This site poses a problem of mixed chemistry: acidic and basic side chains lie among small hydrophobic patches and exposed backbone groups, so a binder has to match charge, shape and hydrogen bonding together. The target is ribosomal RNA-processing protein 40 from leotiomyceta, possibly just one domain of it, and the binder is a 125-residue nanobody. All structures and binding effects here come from computation, not from experiment.

Target sequence: MAAVGPFVLPGDDIDPSLIPSHPKLPLRLGPGLRHVPPRDIKPTIAGNLAIDAKKNSIWVDQSRGRYVPSVGDLVIGTVQRSAQEAFLVHLADYSAAVLLPQFSFELASKKNRPQLPSGALVYARVASAEKHMDAELECVNPSTGKADGLGPLTGGMLFTISLGMARRLLMPRSAEEGKVVVLDELGSLGAAFETAVGRNGRLWVNSESVKTIIAVGRAVQQTDEGSLTVDEQQKLVRKLIKDLS

Starting nanobody: QVQLQESGGGTVQPGGSLKLSCSAAPESDFSRYDLGWFRQAPGQEREFVAGIRASSDATYYADSVKGRFTISRDNAMNAVYLQMNSVKAEDTAVYYCAASSAGGRPSLIQSYDYWGQGTQVTVSS

The predicted pose of the binder on its target:
């Protein structure tokens, strides 16, 4: 398991006490660190130090950055309030609200307006993200007029995951690198649940069983926090499935 | 890899019925996948029609087909079906079978990892 070290910036001095040592393994410098002869180690990027003493490894972990909306991103928002023609929606606890137009829902009209109270969760796509303007969201596919799985998320629970994990969970199966199998394994071993993943580091999980909701959400978080390998993910899932039965 | 193959498409009169099938090679285990049907009319993007969960066999339908179409699966035959009843002209499309192992939202196209080549359904009078 990697320990989380302090936040560093390019060029910072690293406290020598944080550098692991091992009687048999050579020190491994991972991404974001470089050796500066004769003995110094310097960050080349910003992030938190990550230390794995068992593997005698140290690197910089960048997966905790702030979410920046990009057109086409799937996100989970929290409704702050309704405005005249839009909902104001937060994508993160400390960010300015973005707009979700009331007519960007399936079958929405002046006669059929969506009802989203404060605190409601919404699954949406980023429709615009220009540098000079606030981002806008949509809960409809404008080409078909269908929601296509977007819209209010009712019930369930929201879990926070890293931006890196959110990206990996949304990657197509054809991508060979960064495989995350934890949800696949849970589903194939009989857990009944639904998820939605937002590029803004949010995971929504729903099931008829609160125990299942928590197990699924925590399994993804543990995979993320521990950088679990495929084999470790499979072992975690088998344990969780036993506990649910 | 799961390789999906649709069959059963063709021409049907309005109000008629048609049954689509989707199968995979015997080495694939359909029982571990959520399965879905999508369709794409000319000039349109692919849209959700129906889905069925691996673990619970819970079914989901687009509003436009609810009550007229039925999705079912036969894990022994490694197959999923779409029974289309009371068909309308607007049901004319290429129908695609899809599979997912990740438990995503049934109507979200990004939830599905594997896709068939499609089968044409034409509703004409």
């Amino acid at each position: 398991m990697a320990a989380v070290g302090p936040f560093v910036l390019p060029g910072d001095d690293i406290d020598p006490s944080l550098i692991p040592s091992h009687p048999k393994l050579p020190l491994r410098l991972g991404p974001g660190l470089r050796h500066v002869p004769p003995r110094d180690i310097k960050p080349t990027i910003a992030g938190n130090l990550a230390i794995d003493a068992k593997k005698n490894s140290i690197w910089v972990d960048q997966s905790r950055g702030r979410y920046v909306p990009s057109v086409g991103d799937l996100v989970i928002g929290t409704v702050q309030r309704s405005a005249q023609e839009a909902f104001l929606v937060h994508l993160a606890d400390y960010s300015a609200a973005v707009l979700l137009p009331q007519f960007s829902f399936e079958l929405a009209s002046k006669k059929n307006r969506p009802q989203l109270p404060s605190g409601a969760l919404v699954y949406a796509r980023v429709a615009s993200a220009e540098k000079h303007m606030d981002a806008e969201l949509e809960c409809v596919n404008p080409s078909t007029g269908k929601a296509d799985g977007l819209g209010p998320l009712t019930g369930g629970m929201l879990f926070t995951i890293s931006l890196g994990m959110a990206r990996r969970l949304l990657m197509p199966r054809s991508a060979e690198e960064g495989k995350v199998v934890v949800l696949d394994e849970l589903g194939s071993l009989g857990a009944a649940f639904e998820t939605a993943v937002g590029r803004n580091g949010r995971l929504w999980v729903n099931s008829e069983s609160v125990k299942t909701i928590i197990a699924v959400g925590r399994a993804v978080q543990q995979t993320d926090e521990g950088s679990l390998t495929v084999d470790e993910q499979q072992k975690l899932v088998r344990k969780l499935i036993k506990d649910l039965s | 890899q799961v390789q999906l193959q649709e069959s059963g498409g063709g021409t049907v009169q309005p109000g008629g019925s048609l049954k689509l099938s989707c199968s995979a090679a015997p080495e694939s285990d359909f029982s571990r996948y959520d399965l879905g049907w999508f369709r794409q009319a000319p000039g349109q993007e692919r849209e959700f029609v129906a889905g069925i969960r691996a673990s619970s066999d819970a079914t989901y339908y687009a509003d436009s087909v609810k009550g007229r179409f039925t999705i079912s699966r036969d894990n022994a035959m490694n197959a999923v079906y779409l029974q289309m009843n009371s068909v309308k002209a607007e049901d004319t499309a290429v129908y695609y079978c899809a599979a997912s192992s990740a438990g995503g939202r049934p109507s979200l196209i990004q939830s599905y990892d594997y896709w068939g080549q499609g089968t044409q359904v034409t509703v004409s009078s």

Numbering is sequential along each chain, not by an antibody scheme. Mutations are always in the binder, and each variant is compared with the working design, meaning the best one so far.

## Variant 1: R105K

The binder's Arg105, in CDR3, packs against target Tyr123, Leu153, Glu194 and Ala196. It also makes a salt bridge with Glu194, hydrogen bonds to the Gly149 backbone and pairs backbones with Thr195. If R105K is made, binding is likely to be much poorer.

No reliable pose emerges, and the starting design stays. Lysine keeps the charge, so the site probably needs arginine's flat guanidinium group, which can pack and donate hydrogen bonds in several directions.

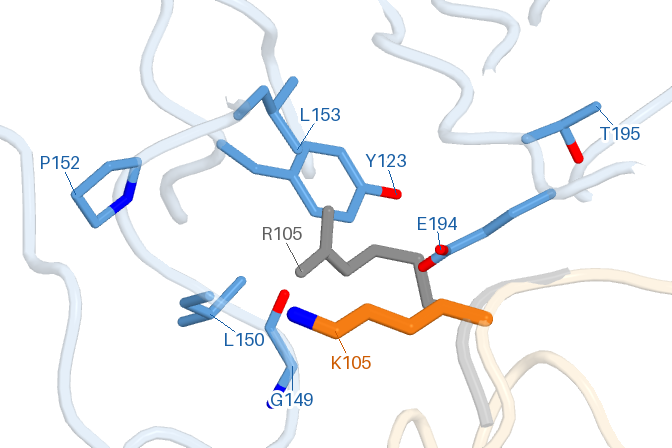
R105K laid onto the earlier pose near target Tyr123, Gly149, Leu153 and Glu194, with the old side chain gray, the new one orange and target residues blue. These views use one predicted model apiece and draw its polar contacts as dashes; some don't hold up in repeat predictions, and the text doesn't count them.

## Variant 2: S55G

Ser55, in the binder's CDR2, only grazes target Ala192. S55G appears to have essentially no effect on predicted binding.

Gly55 brushes target Gly187, while binder Arg32 gains a salt bridge with Glu185 and binder Asp113 packs against Pro172. These gains bring no clear benefit, and the serine seems dispensable. The mutation is not kept.

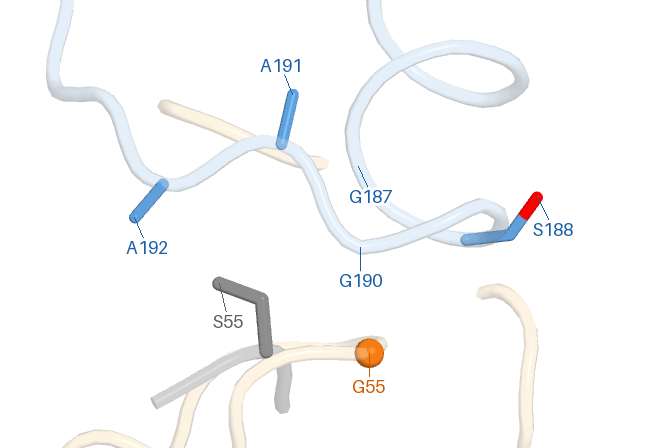
S55G with target Gly187, Ser188 and Ala192.

## Variant 3: R53N, G104S, Q110W

Binder Arg53 (CDR2) lightly touches target Phe193 and Glu194. In CDR3, Gly104 skims Glu194 and Thr195, and Gln110 rests on Leu74. With R53N, G104S and Q110W together, predicted binding worsens sharply.

The complex cannot be modelled with confidence, and the set is dropped. Lost charge, a stiffer loop or added bulk could each be responsible.

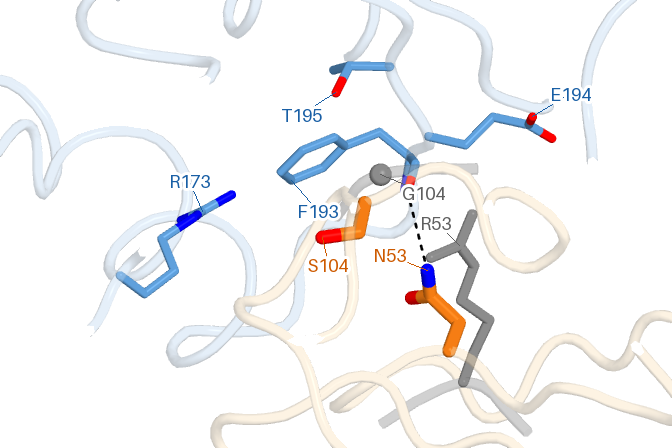
R53N and G104S with target Arg173, Phe193, Glu194 and Thr195.

## Variant 4: R53G, G104D

Binder Arg53 and Gly104, both in light contact with target Glu194, now become glycine and aspartate. If R53G and G104D are made, binding is likely to be far poorer.

Again there is no trustworthy pose, and neither is kept. Removing a positive charge and adding a negative one beside a glutamate is plausibly unfavorable, though the two effects cannot be separated.

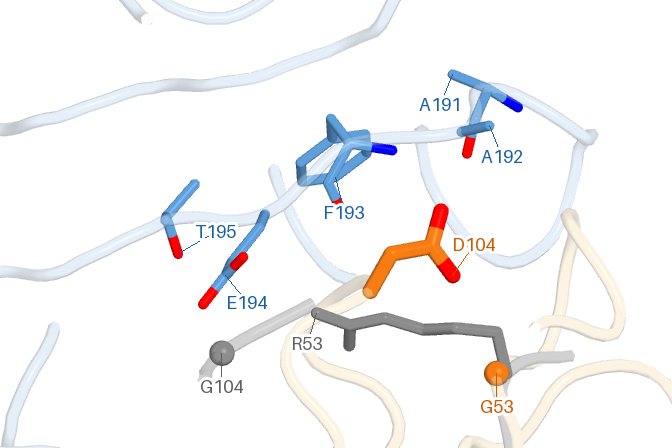
G104D and R53G laid onto the earlier pose near target Phe193, Glu194 and Thr195.

## Variant 5: L108W

Leu108, in the binder's CDR3, sits against target Leu74 and Tyr123. L108W appears to impair predicted binding severely.

With no dependable pose to inspect, my inference is that the indole is too large for this hydrophobic patch. Leucine stays.

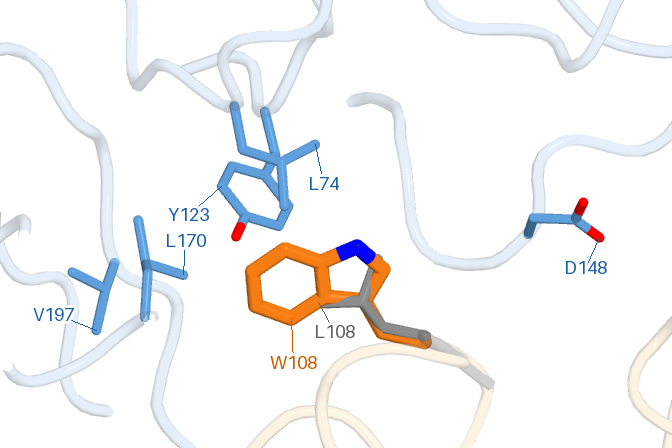
L108W laid onto the earlier pose near target Leu74 and Tyr123.

## Variant 6: S107D

Binder Ser107, also in CDR3, hydrogen bonds to the backbone of target Gly149. For S107D, the prediction is that binding worsens greatly.

The variant finds no convincing pose and is discarded. The new carboxylate would lie near target Asp148, so repulsion is a reasonable suspect.

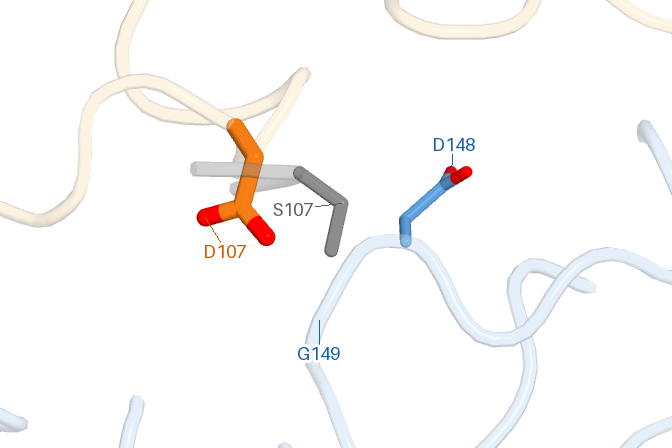
S107D with target Asp148 and Gly149.

## Variant 7: L108F

This time phenylalanine replaces binder Leu108, the partner of target Leu74 and Tyr123. If L108F is made, binding is expected to be much poorer.

The pose is again uncertain, and leucine is retained. Both aromatics fare badly, suggesting that a compact, branched shape matters more here than extra hydrophobic area.

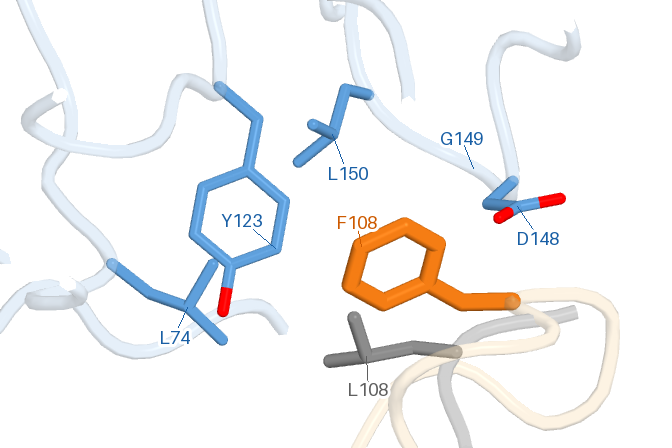
L108F with target Leu74, Tyr123 and Asp148.

## Variant 8: G104N

Binder Gly104, which skims target Glu194 and Thr195, now changes alone. G104N appears to impair modelled binding badly.

No credible pose results, so glycine stays. Its neighbors Gly103 and Arg105 both pair backbones with target Thr195, and that arrangement may need glycine's flexibility or small size. This could also account for variants 3 and 4, without clearing their other mutations.

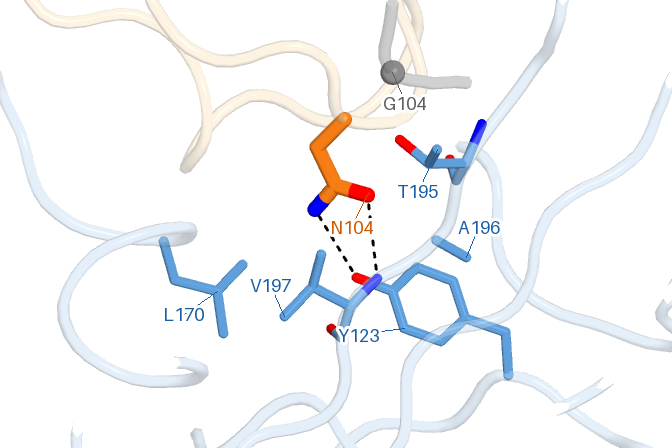
G104N with target Tyr123, Thr195, Ala196 and Val197.

## Variant 9: R32K, P106A

Binder Arg32 (CDR1) packs on target Ser188 and hydrogen bonds to its backbone, while Pro106 (CDR3) just reaches Glu194. When R32K and P106A are combined, predicted binding worsens.

Lys32 loses the hydrogen bond and only grazes Ser188, and Ala106 keeps a faint contact with Glu194. The cost could come from that lost bond or from loosening CDR3 by removing its proline. The pair is not kept.

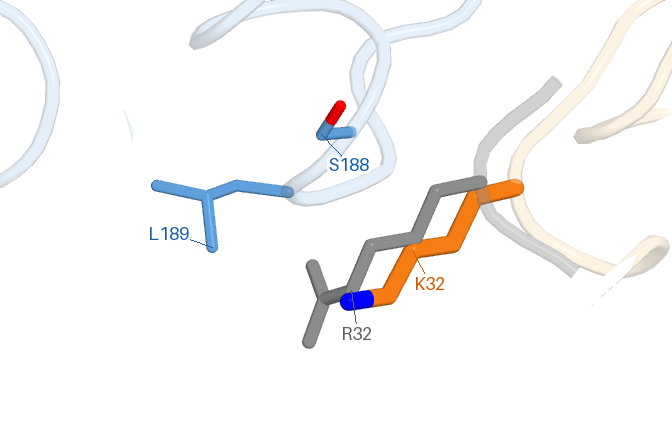
R32K with target Ser188 and Leu189.

## Variant 10: S31L, S55G, D113H

Binder Ser31 (CDR1) has no consistent target contact, Ser55 grazes Ala192, and Asp113 (CDR3) packs and forms a salt bridge with Arg173. If S31L, S55G and D113H are made, binding is likely to be better.

The pose shifts. His113 gives up the salt bridge, but hydrogen bonds to the target's Leu170 backbone and packs on Met171 and Pro172. Leu31 brushes Ser188, as does Gly55, which also skims Gly187. Binder Arg32 gains a salt bridge with Glu185, binder Asp63 no longer sits close to the like-charged Glu106, and Arg105 loses its packing on Leu153.

The histidine's fit is a tempting explanation, especially as S55G alone was neutral, but nothing isolates it. All three enter the working design.

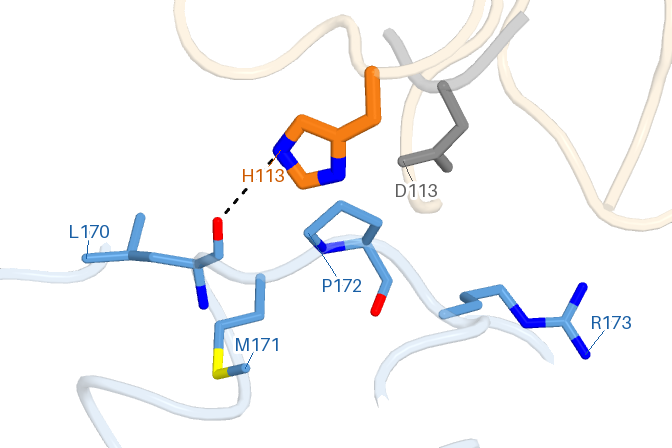
D113H with target Leu170, Met171, Pro172 and Arg173.

## Variant 11: R32K, S107R

Binder Arg32 now forms a salt bridge with target Glu185 and packs on Ser188, while Ser107 still bonds to the Gly149 backbone. Together, R32K and S107R appear to improve predicted binding.

Lys32 keeps the salt bridge and packs on both Glu185 and Ser188. Arg107 trades the hydrogen bond for packing on Asp148. Binder Arg105 stops packing on Glu194, and His113 on Met171.

A positive residue beside Asp148 makes sense given the aspartate result, although no salt bridge is seen there. R32K has now appeared in both a losing and a winning pair, so its own effect is unresolved. Both mutations are carried forward.

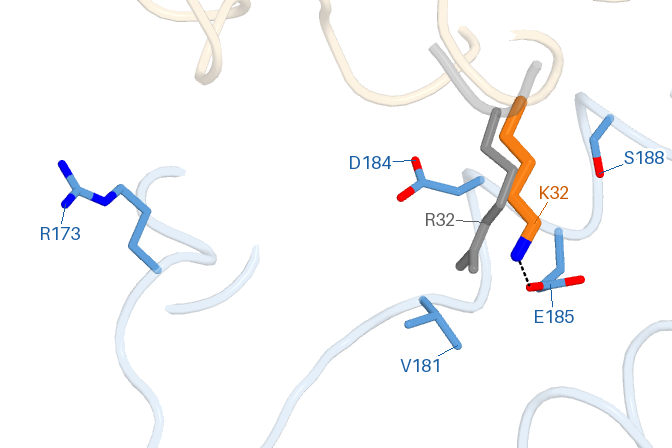
R32K with target Asp184, Glu185 and Ser188.

## Variant 12: S101R

Ser101, in the binder's CDR3, hydrogen bonds to target Asp184. With S101R as the only change, computed binding improves.

Arg101 forms a salt bridge with Asp184, packs against Leu169, Arg173 and Asp184, and hydrogen bonds to the backbones of Arg168, Leu169, Met171 and Val180. Binder Arg105 regains its packing on Glu194, and Gln110 bonds to target Arg125. The long side chain probably reaches a cluster of carbonyls that serine cannot, while pairing with the acid. S101R joins the working design.

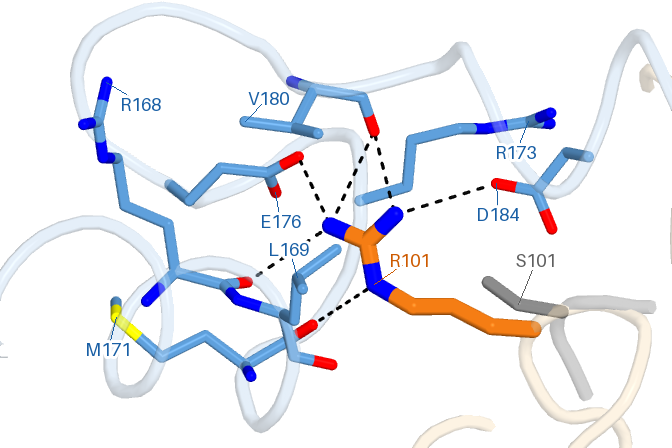
S101R with target Arg168, Leu169, Met171, Val180 and Asp184.

## Variant 13: D29A, Y33E, R53V

In the binder's CDR1, Asp29 forms a salt bridge with target Arg173, and Tyr33 packs and hydrogen bonds with the same arginine. Arg53 lightly touches Phe193 and Glu194. If D29A, Y33E and R53V are made, binding is likely to be poorer.

Ala29 and Val53 have no lasting contacts. Glu33 takes over the salt bridge but sits near target Asp184. Binder Arg101 is now close to the like-charged Arg173, and Arg105 loses its packing on Glu194. The new ion pair probably cannot offset these losses and repulsions, though the blame cannot be assigned to one mutation. None is kept.

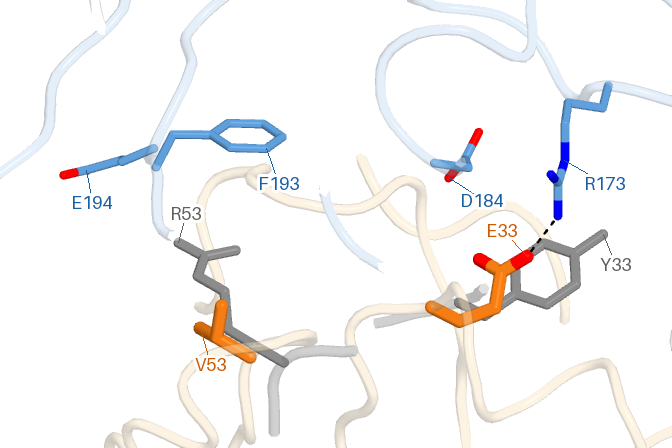
Y33E and R53V with target Arg173, Asp184, Phe193 and Glu194.

## Variant 14: A54Y

Ala54, in the binder's CDR2, makes only glancing contact with target Gly187. A54Y appears to impair predicted binding.

Tyr54 merely brushes Gly187 and Ser188. Meanwhile, binder Lys32 loses its salt bridge with Glu185, and framework Glu45 and Arg101 lose hydrogen bonds to Ser143 and the Arg168 backbone, respectively. Like charges also approach: binder Asp63 with target Glu106, and Arg101 with Arg173. The ring may nudge the nanobody out of position, so alanine stays.

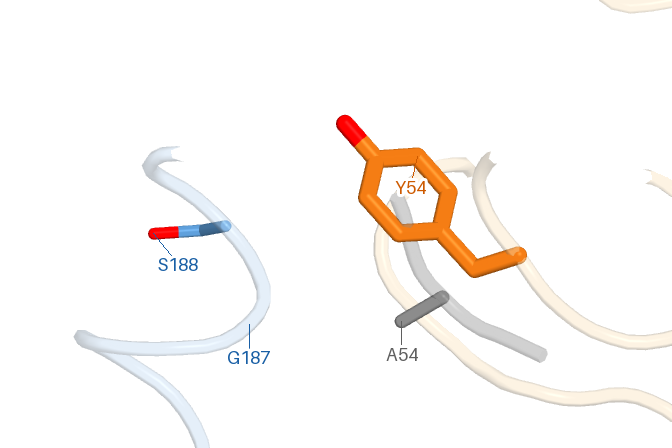
A54Y with target Gly187 and Ser188.

## What this target wants

The best design is variant 12, carrying S31L, R32K, S55G, S101R, S107R and D113H. Its interface is modelled with confidence, and its predicted binding is far better than that of the start.

Final nanobody: QVQLQESGGGTVQPGGSLKLSCSAAPESDFLKYDLGWFRQAPGQEREFVAGIRAGSDATYYADSVKGRFTISRDNAMNAVYLQMNSVKAEDTAVYYCAASRAGGRPRLIQSYHYWGQGTQVTVSS

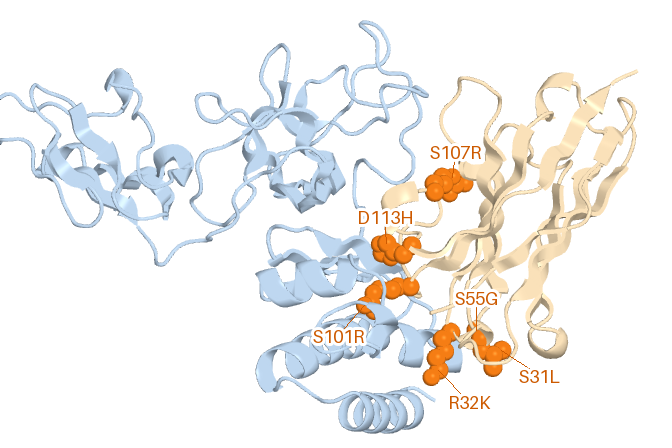
The final complex, with the target pale blue, the binder pale orange and side chains that differ from the start as orange spheres.

The predictions favor an interface carried by CDR3. They want arginine at binder position 101 for target Asp184 and the nearby backbone, and at 105 for Glu194, Tyr123 and Gly149. They also favor glycine at 104, amid the backbone pairing with Thr195, and leucine at 108 against Leu74 and Tyr123.

With less certainty, since the evidence comes from combined mutations, they favor arginine at 107 beside target Asp148, histidine at 113 against Met171 and Pro172, a basic residue at 32 for Glu185, and Asp29 and Tyr33 around Arg173.

They disfavor lysine at 105, side chains at 104, aromatics at 108, tyrosine at 54, and new carboxylates next to the target's acidic residues.